Researcher: What surface does this nanobody cover on its target, a bacterial protein with a putative restriction endonuclease domain?

The target sequence is MSFARHIEQTDPPRPARETLPTMYDLPSEDPEEPGLPDEFHDFQPELLRMTFQPPAYPLEQVFSASDMNLYYDVRHPNRYKRPDWFGVVGVSKLYEGRDLRLSYVIWQEGVNPFVVVELLSPDTEAEDLGRTEQKDNQPPTKWQVYEQILRIPYYVVFSRYTERLQVFRLQGGHYQELDLSEPKVWMPEIALGLGLWQGEFAGINRLWLRWYDRKGNWVSTEAEQERQRAEQERRRAERLAQQLRALGIDPDDDPQSDQF

The starting nanobody is QVQLQESGGGLVQPGSSLRLSCAASGFSFSFYEMHWVRQAPGKGPEWVSSITPSGYTTNYATSVKGRFSISRDNPSKTLYLQMNSLRPEDSAVYYCAARNVLLSRPSGGGYDYRGQGTQVTVSS

Structure prediction before any mutation:
Amino acid sequence: MSFARHIEQTDPPRPARETLPTMYDLPSEDPEEPGLPDEFHDFQPELLRMTFQPPAYPLEQVFSASDMNLYYDVRHPNRYKRPDWFGVVGVSKLYEGRDLRLSYVIWQEGVNPFVVVELLSPDTEAEDLGRTEQKDNQPPTKWQVYEQILRIPYYVVFSRYTERLQVFRLQGGHYQELDLSEPKVWMPEIALGLGLWQGEFAGINRLWLRWYDRKGNWVSTEAEQERQRAEQERRRAERLAQQLRALGIDPDDDPQSDQF
Amino acid sequence: QVQLQESGGGLVQPGSSLRLSCAASGFSFSFYEMHWVRQAPGKGPEWVSSITPSGYTTNYATSVKGRFSISRDNPSKTLYLQMNSLRPEDSAVYYCAARNVLLSRPSGGGYDYRGQGTQVTVSS
């Protein structure tokens, strides 16, 4: 069933959720855009989501998504972009506090993404780097949407093929590419940094984009935290067992079991 | 001080193998895309091969693909070129070169550092 909304206002005025399209009214998939072009476009955004934990915001006010329609123009509700990953702060994690998002609809959410990450592929490189022009009768380019319409503070582009990390910061209404002394960028507005980490994720040891904290430590995933706790407990048990043996006690011995 | 020091060149017969090394110091080697470039007498420089900062992706000129293998060891800050099935046309001075992938570049070309080179001579 179509849920297209009547957008004509009344007296008294009605809220946007009642008069403008919502995520329930708009497509959540794009049949003309390919799905994920490769496994990197699956796993890299997953690591970004797991580690995007800006400390100034409670978890319930942090949202991120990959391969999700981003509707940016209420006057053209059929126009969207589909970032490889984007992060938002200061918005409810759940849509209206209750539901998973089908898409991110700017005129309903009221908060633009803070950071967008594009993962270069041969088919998208020119568009991702702002080397295409808007043609007559066509939607604005990805670059125009991020820079001019949504005014997203940070735009990050990474190529797995060259391992080049490019960071564009919105300054004076335009993106300026940052010269990086290390493959890292600190974002003081959210007290979190983004950088290249060499390590194992999804069974593959390679360079990954990953979030890091003010101390320069990479933000841990839950799986990594669980492995760290398990290893700490194993080492503690082994140290205790050594201490017991030094006192002449067999740490594997159950004194009551032996006597019965 | 940045230094790139190539070694391992020499005089060999056609069909032989050589392994070139490039020892790097004075910069953050693991942030740089590394290249081998060669120059024969009286000719311009010719790009041979490149390797990404992590070592994950390698590229080769058509003239050497299948015969040469580039690699790097980031802990020891060393770049390598294994050259097999050498031909007389491979005779040149071989240079290692480094390009910082983090710097904005207007043209996208050029190298930040280049070594002194090592001579490879393949005589029939």
């Amino acid at each position: 069933m179509s849920f297209a909304r009547h957008i004509e206002q009344t007296d008294p005025p009605r809220p946007a959720r009642e008069t403008l399209p919502t995520m329930y009214d708009l497509p959540s998939e794009d049949p003309e855009e390919p799905g994920l072009p490769d496994e990197f476009h699956d796993f890299q955004p997953e690591l970004l989501r797991m580690t995007f934990q800006p400390p100034a915001y409670p978890l319930e006010q942090v949202f991120s998504a990959s391969d999700m329609n981003l509707y940016y123009d209420v006057r053209h509700p059929n126009r969207y972009k589909r970032p490889d990953w984007f992060g938002v702060v200061g918005v409810s994690k759940l849509y209206e506090g209750r539901d998973l998002r089908l898409s991110y609809v700017i005129w309903q959410e009221g908060v633009n993404p803070f950071v967008v990450v594009e993962l270069l592929s041969p088919d998208t490189e020119a568009e991702d780097l702002g080397r295409t022009e808007q043609k007559d009768n066509q939607p604005p380019t990805k670059w125009q949407v991020y820079e001019q319409i949504l005014r997203i503070p940070y735009y990050v582009v990474f190529s797995r093929y060259t391992e080049r990390l490019q960071v564009f910061r919105l300054q004076g209404g335009h993106y300026q590419e940052l010269d990086l002394s290390e493959p890292k960028v600190w974002m003081p507005e959210i007290a979190l940094g983004l950088g290249l980490w060499q390590g194992e994720f999804a069974g593959i040891n390679r360079l990954w984009l990953r979030w890091y904290d003010r101390k320069g430590n990479w933000v841990s995933t839950e799986a990594e935290q669980e492995r760290q706790r398990a290893e700490q407990e194993r080492r503690r048990a082994e140290r205790l067992a050594q201490q017991l043996r030094a006192l002449g006690i067999d740490p594997d011995d159950d004194p009551q079991s032996d006597q019965f | 001080q940045v230094q790139l020091q190539e070694s391992g060149g020499g005089l060999v017969q056609p069909g032989s193998s050589l392994r070139l090394s490039c020892a790097a110091s004075g910069f953050s080697f693991s942030f740089y895309e590394m290249h081998w470039v060669r120059q024969a007498p009286g000719k311009g420089p010719e790009w041979v091969s490149s390797i990404t900062p992590s070592g994950y992706t390698t590229n080769y000129a058509t003239s050497v693909k299948g015969r040469f293998s580039i690699s790097r060891d980031n802990p020891s800050k060393t770049l390598y070129l294994q050259m097999n099935s050498l031909r007389p046309e491979d005779s040149a001075v071989y240079y290692c070169a480094a390009r910082n992938v983090l710097l904005s570049r207007p043209s996208g070309g050029g190298y930040d550092y280049r070594g002194q080179g090592t001579q490879v001579t393949v005589s029939s």

Modeller: It covers a patch of strands and loops where charged and nonpolar side chains mix. Every structure and binding verdict here comes from computation, not experiment. Numbering runs sequentially along each chain, without an antibody scheme. The nanobody's CDR2 loop sits around target E163, its CDR3 reaches from target R164 to P183, and F31 in CDR1 rests on target E182 and P183.

Researcher: If I drop Y56->L with T57->N from the nanobody panel, would I miss a better binder?

Modeller: No, predicted binding is about the same, so the start remains the working design. In CDR2, leucine lies against target R206 as tyrosine did. T57 only grazed target R160 and Y161, whereas asparagine hydrogen-bonds to the R160 backbone and rests on Y161. Binder S54 loses contact with target L207, perhaps offsetting that gain.

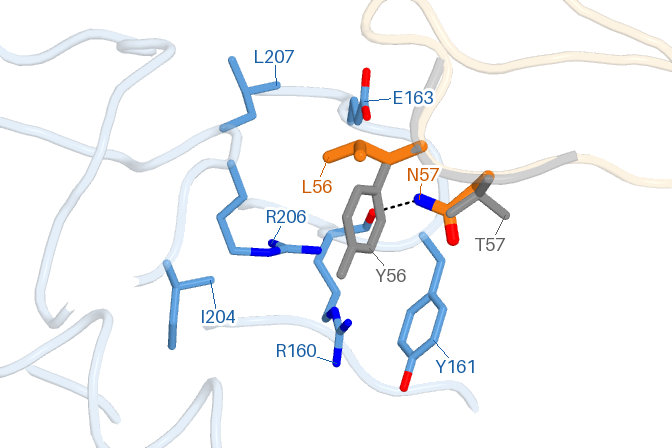
Y56->L and T57->N near target R160, Y161 and R206, with old side chains gray, new ones orange and target residues blue. Dashes in these pictures mark polar contacts in a single prediction; the text counts only contacts that most of the models share.

Researcher: Before I order T52->Y with S104->K, does it hurt binding?

Modeller: Yes, predicted binding suffers badly. T52 in CDR2 touched target T162 and hydrogen-bonded to E163, while S104 in CDR3 bonded to target E177. The variant has no reliable pose, so it is only an inference that larger side chains crowd these sites.

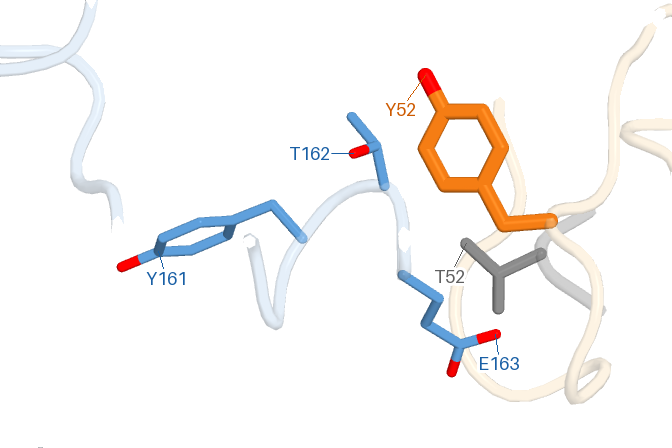
T52->Y beside target Y161, T162 and E163.

Researcher: Assess whether V101->T with S104->A damages binding.

Modeller: It doesn't; predicted binding improves, and both CDR3 changes enter the working design. T101 keeps valine's contact with target R164 and adds a backbone hydrogen bond to it. A104 gives up serine's bond to target E177, but still rests there and gains a backbone bond to D179. Binder L102 now pairs backbones with target L180, and binder L103 trades its bond to target R164 for contact with D179. The loop seems to settle better, though neither change can be credited alone.

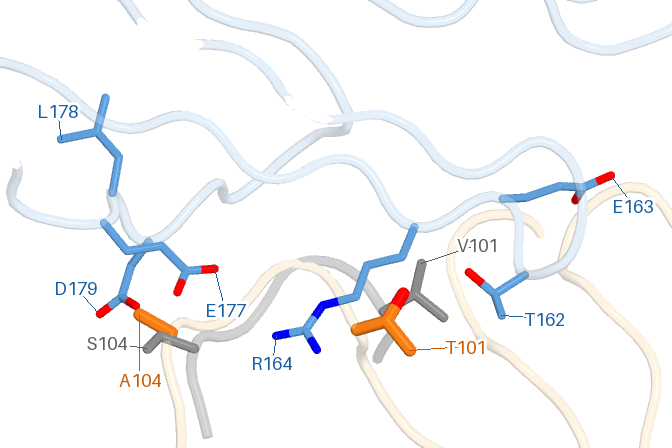
V101->T and S104->A near target R164, E177 and D179.

Researcher: Would dropping T52->L with T57->Y mean missing a better binder?

Modeller: No, drop it; modelled binding falls steeply, with no dependable placement. Leucine cannot make threonine's hydrogen bond to target E163, a plausible cost. Tyrosine also adds bulk where T57 skimmed target R160 and Y161.

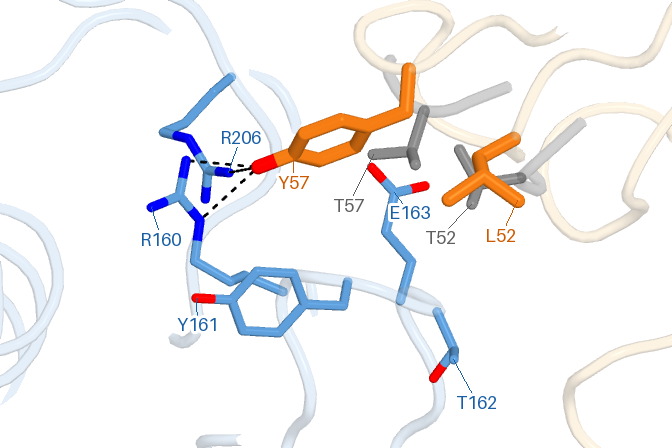
T52->L and T57->Y near target R160, Y161, T162 and E163.

Researcher: Before S54->D with Y56->S goes on the order sheet, does it hurt binding?

Modeller: Yes, the predicted loss is large. S54 made backbone and side-chain hydrogen bonds with target E163 and touched L207, while Y56 lies on target I204 in the working design. No trustworthy pose emerges, but aspartate may repel E163, and serine offers far less packing surface than tyrosine.

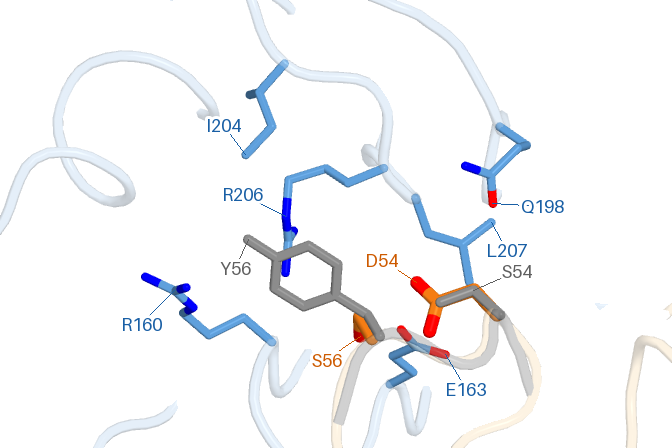
S54->D and Y56->S laid onto the earlier pose, near target E163, I204 and L207.

Researcher: Assess whether S54->A with Y56->N damages binding.

Modeller: It does; computed binding is far worse, and the new contacts are uncertain. Alanine adds neither charge nor bulk, which suggests that the serine hydroxyl facing target E163 matters in itself. Removing the ring from target I204 may contribute too.

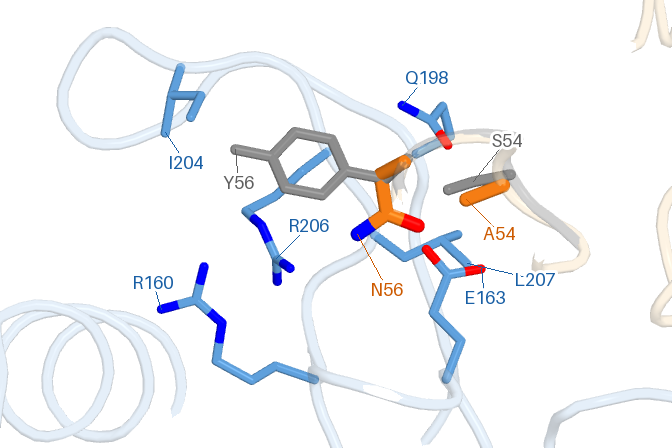
S54->A and Y56->N laid onto the earlier pose, near target E163, I204 and R206.

Researcher: If I leave out S54->K with L103->N, do I miss a better binder?

Modeller: No, it is expected to bind far worse and finds no convincing pose. Lysine complements target E163 in charge, but is probably too long to reproduce serine's close bonds. Asparagine also replaces the leucine that lay against target D179.

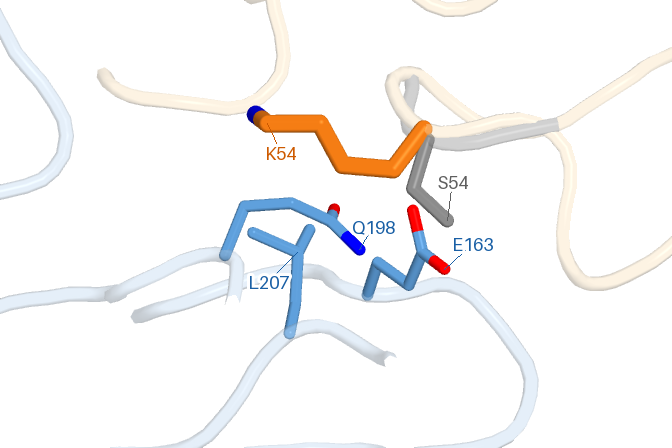
S54->K laid onto the earlier pose, near target E163, Q198 and L207.

Researcher: Before I order Y56->E with T57->F, tell me: does binding suffer?

Modeller: Yes, it is predicted to weaken. F57 rests on target R160 and Y161, which threonine hardly reached. E56 exchanges tyrosine's contact with target I204 for a salt bridge to R206, but also approaches the negative E163, and binder S54 loses target L207. Repulsion and lost packing may outweigh the new attraction.

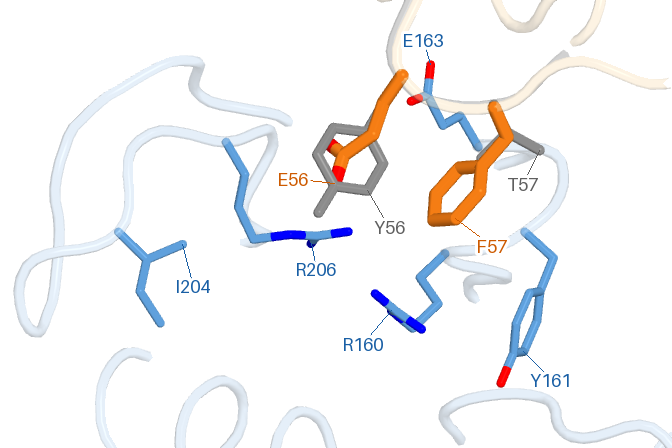
Y56->E and T57->F among target R160, Y161, E163, I204 and R206.

Researcher: Assess whether T52->V with L102->K damages binding.

Modeller: It does, severely, in the prediction, and no pose is reliable. Valine has threonine's shape without the hydroxyl for target E163. L102 lay across target L180, E182 and P183, a partly nonpolar surface that may suit lysine poorly despite the glutamate. Either change could be responsible.

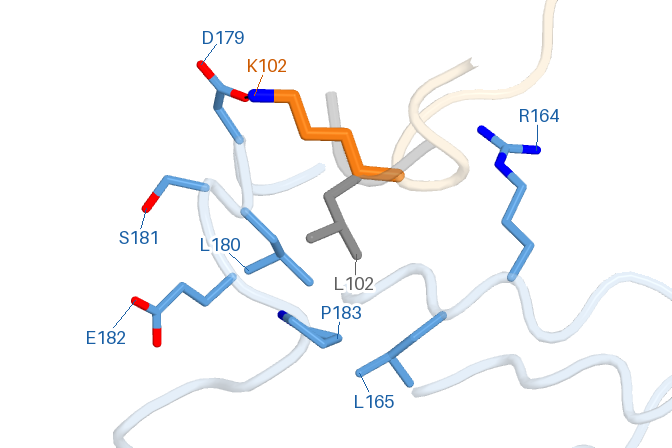
L102->K beside target L180, E182 and P183.

Researcher: Would I lose a better binder by dropping T57->N with L103->K?

Modeller: No, modelled binding is about level, and the working design stays. N57 turns a glancing contact into a hydrogen bond with the target R160 backbone. K103 loses leucine's packing against target D179 but makes a backbone bond to R164. Both positions appear to tolerate some change.

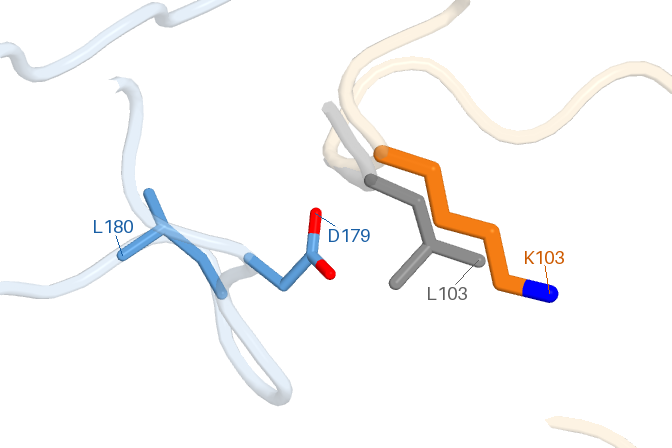
L103->K beside target D179 and L180.

Researcher: Before I add S54->K with L102->T to the order, does it hurt binding?

Modeller: Yes, expected binding drops sharply, leaving no credible pose. The variant removes the serine hydroxyl from target E163 and shortens the side chain covering target L180, E182 and P183, so it may loosen both loops at once.

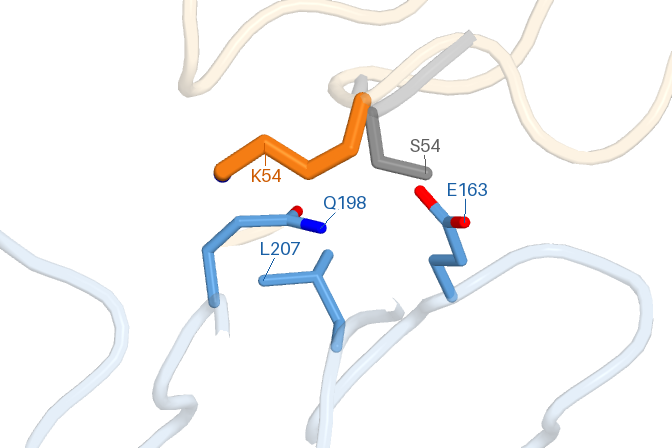
S54->K laid onto the earlier pose, beside target E163 and L207.

Researcher: Assess whether P53->N with L102->V damages binding.

Modeller: It does; predicted binding is much poorer, with the placement unresolved. P53 rested on target E163, and its rigid ring may position the bonding residues on either side. Valine is nonpolar but may lack leucine's reach toward target L180 and P183.

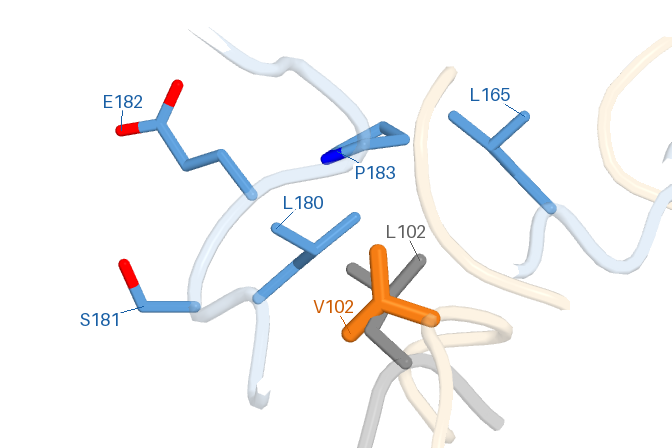
L102->V near target L180, E182 and P183.

Researcher: If I drop E33->L with R99->E, would I miss a better binder?

Modeller: Yes, keep it; it is predicted to bind far better, and both changes join the working design. Neither old residue had a steady target contact. L33 in CDR1 now rests on target T162, while E99 in CDR3 still makes none. Binder T101 swaps its backbone bond to target R164 for backbone pairing with L165, and binder L103 regains its bond to R164, although binder R105 comes close to that same positive residue. Removing an acid near target T162 and E163 may help, but the contacts don't explain what E99 contributes, and the two effects are not separated.

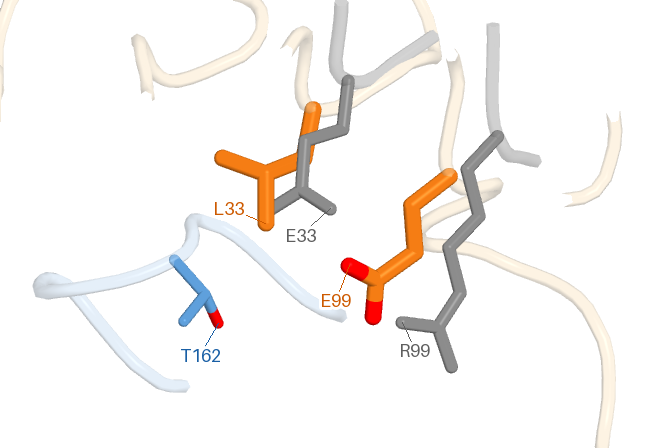
E33->L and R99->E with target T162.

Researcher: Before I order T57->I with L102->D, does it hurt binding?

Modeller: Yes, computed binding falls a long way, with no dependable pose. T57 only brushed target R160 and Y161, so the likelier cause is trading leucine's packing on target L180 and P183 for a negative charge near D179 and E182. That remains an inference.

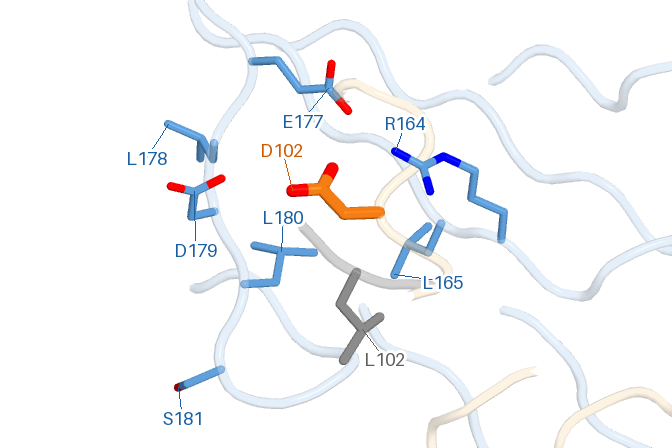
L102->D laid onto the earlier pose, near target E177, D179 and L180.

Researcher: Assess whether T52->G with T101->Y damages binding.

Modeller: It does; predicted binding is far worse, and the variant cannot be placed reliably. Glycine removes the side chain that touched target T162 and bonded to E163. T101 fitted against target E163 and R164 while pairing with L165, where tyrosine may be too bulky.

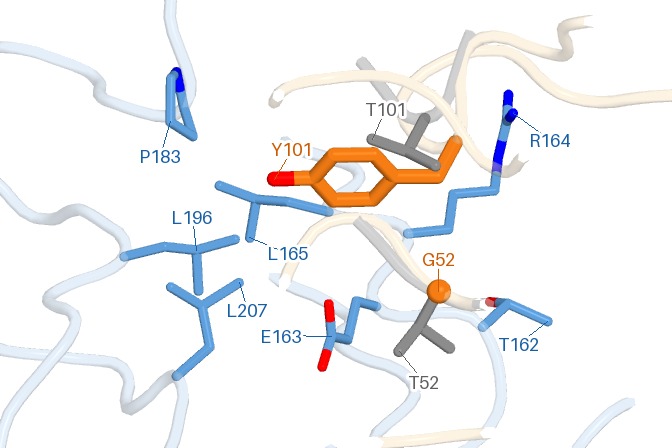
T52->G and T101->Y laid onto the earlier pose, near target T162, E163, R164 and L165.

Researcher: Which design comes out best overall?

Modeller: The one carrying E33->L, R99->E, V101->T and S104->A. It is predicted to bind far better than the start, with a confidently modelled interface.

Its sequence is QVQLQESGGGLVQPGSSLRLSCAASGFSFSFYLMHWVRQAPGKGPEWVSSITPSGYTTNYATSVKGRFSISRDNPSKTLYLQMNSLRPEDSAVYYCAAENTLLARPSGGGYDYRGQGTQVTVSS

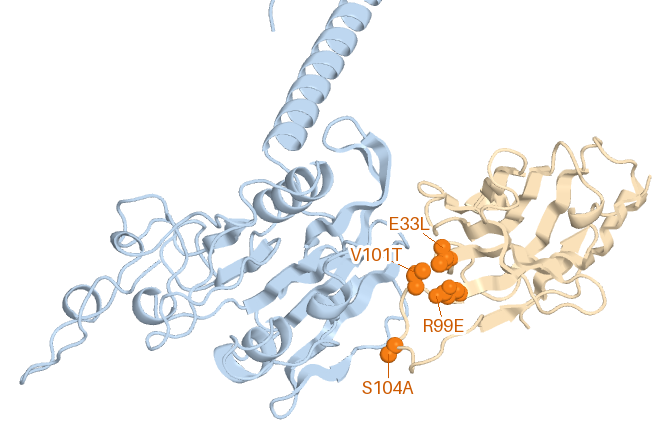
The whole final complex, with the target pale blue, the binder pale orange and side chains that differ from the start as orange spheres.

Researcher: So what does this target want from a binder?

Modeller: The predictions favor small hydroxyl side chains at binder 52 and 54, flanking P53 and bonding to target E163. They favor leucine at binder 102 over target L180, E182 and P183, with binder F31 alongside. Compact T101 and A104 accompany backbone bonds from CDR3 to the target, and nonpolar L33 against target T162 is favored together with binder E99. Binder Y56 covers target I204 and R206, though leucine there, asparagine at 57 and lysine at 103 are tolerated in the combinations tried.

The predictions argue against replacing binder T52, P53, S54 or L102, or adding bulk at 101, with the caution that each of those changes came with a partner. They also discourage adding a charge merely because an opposite one is near: on this mixed surface, fit and neighboring charges appear to matter too.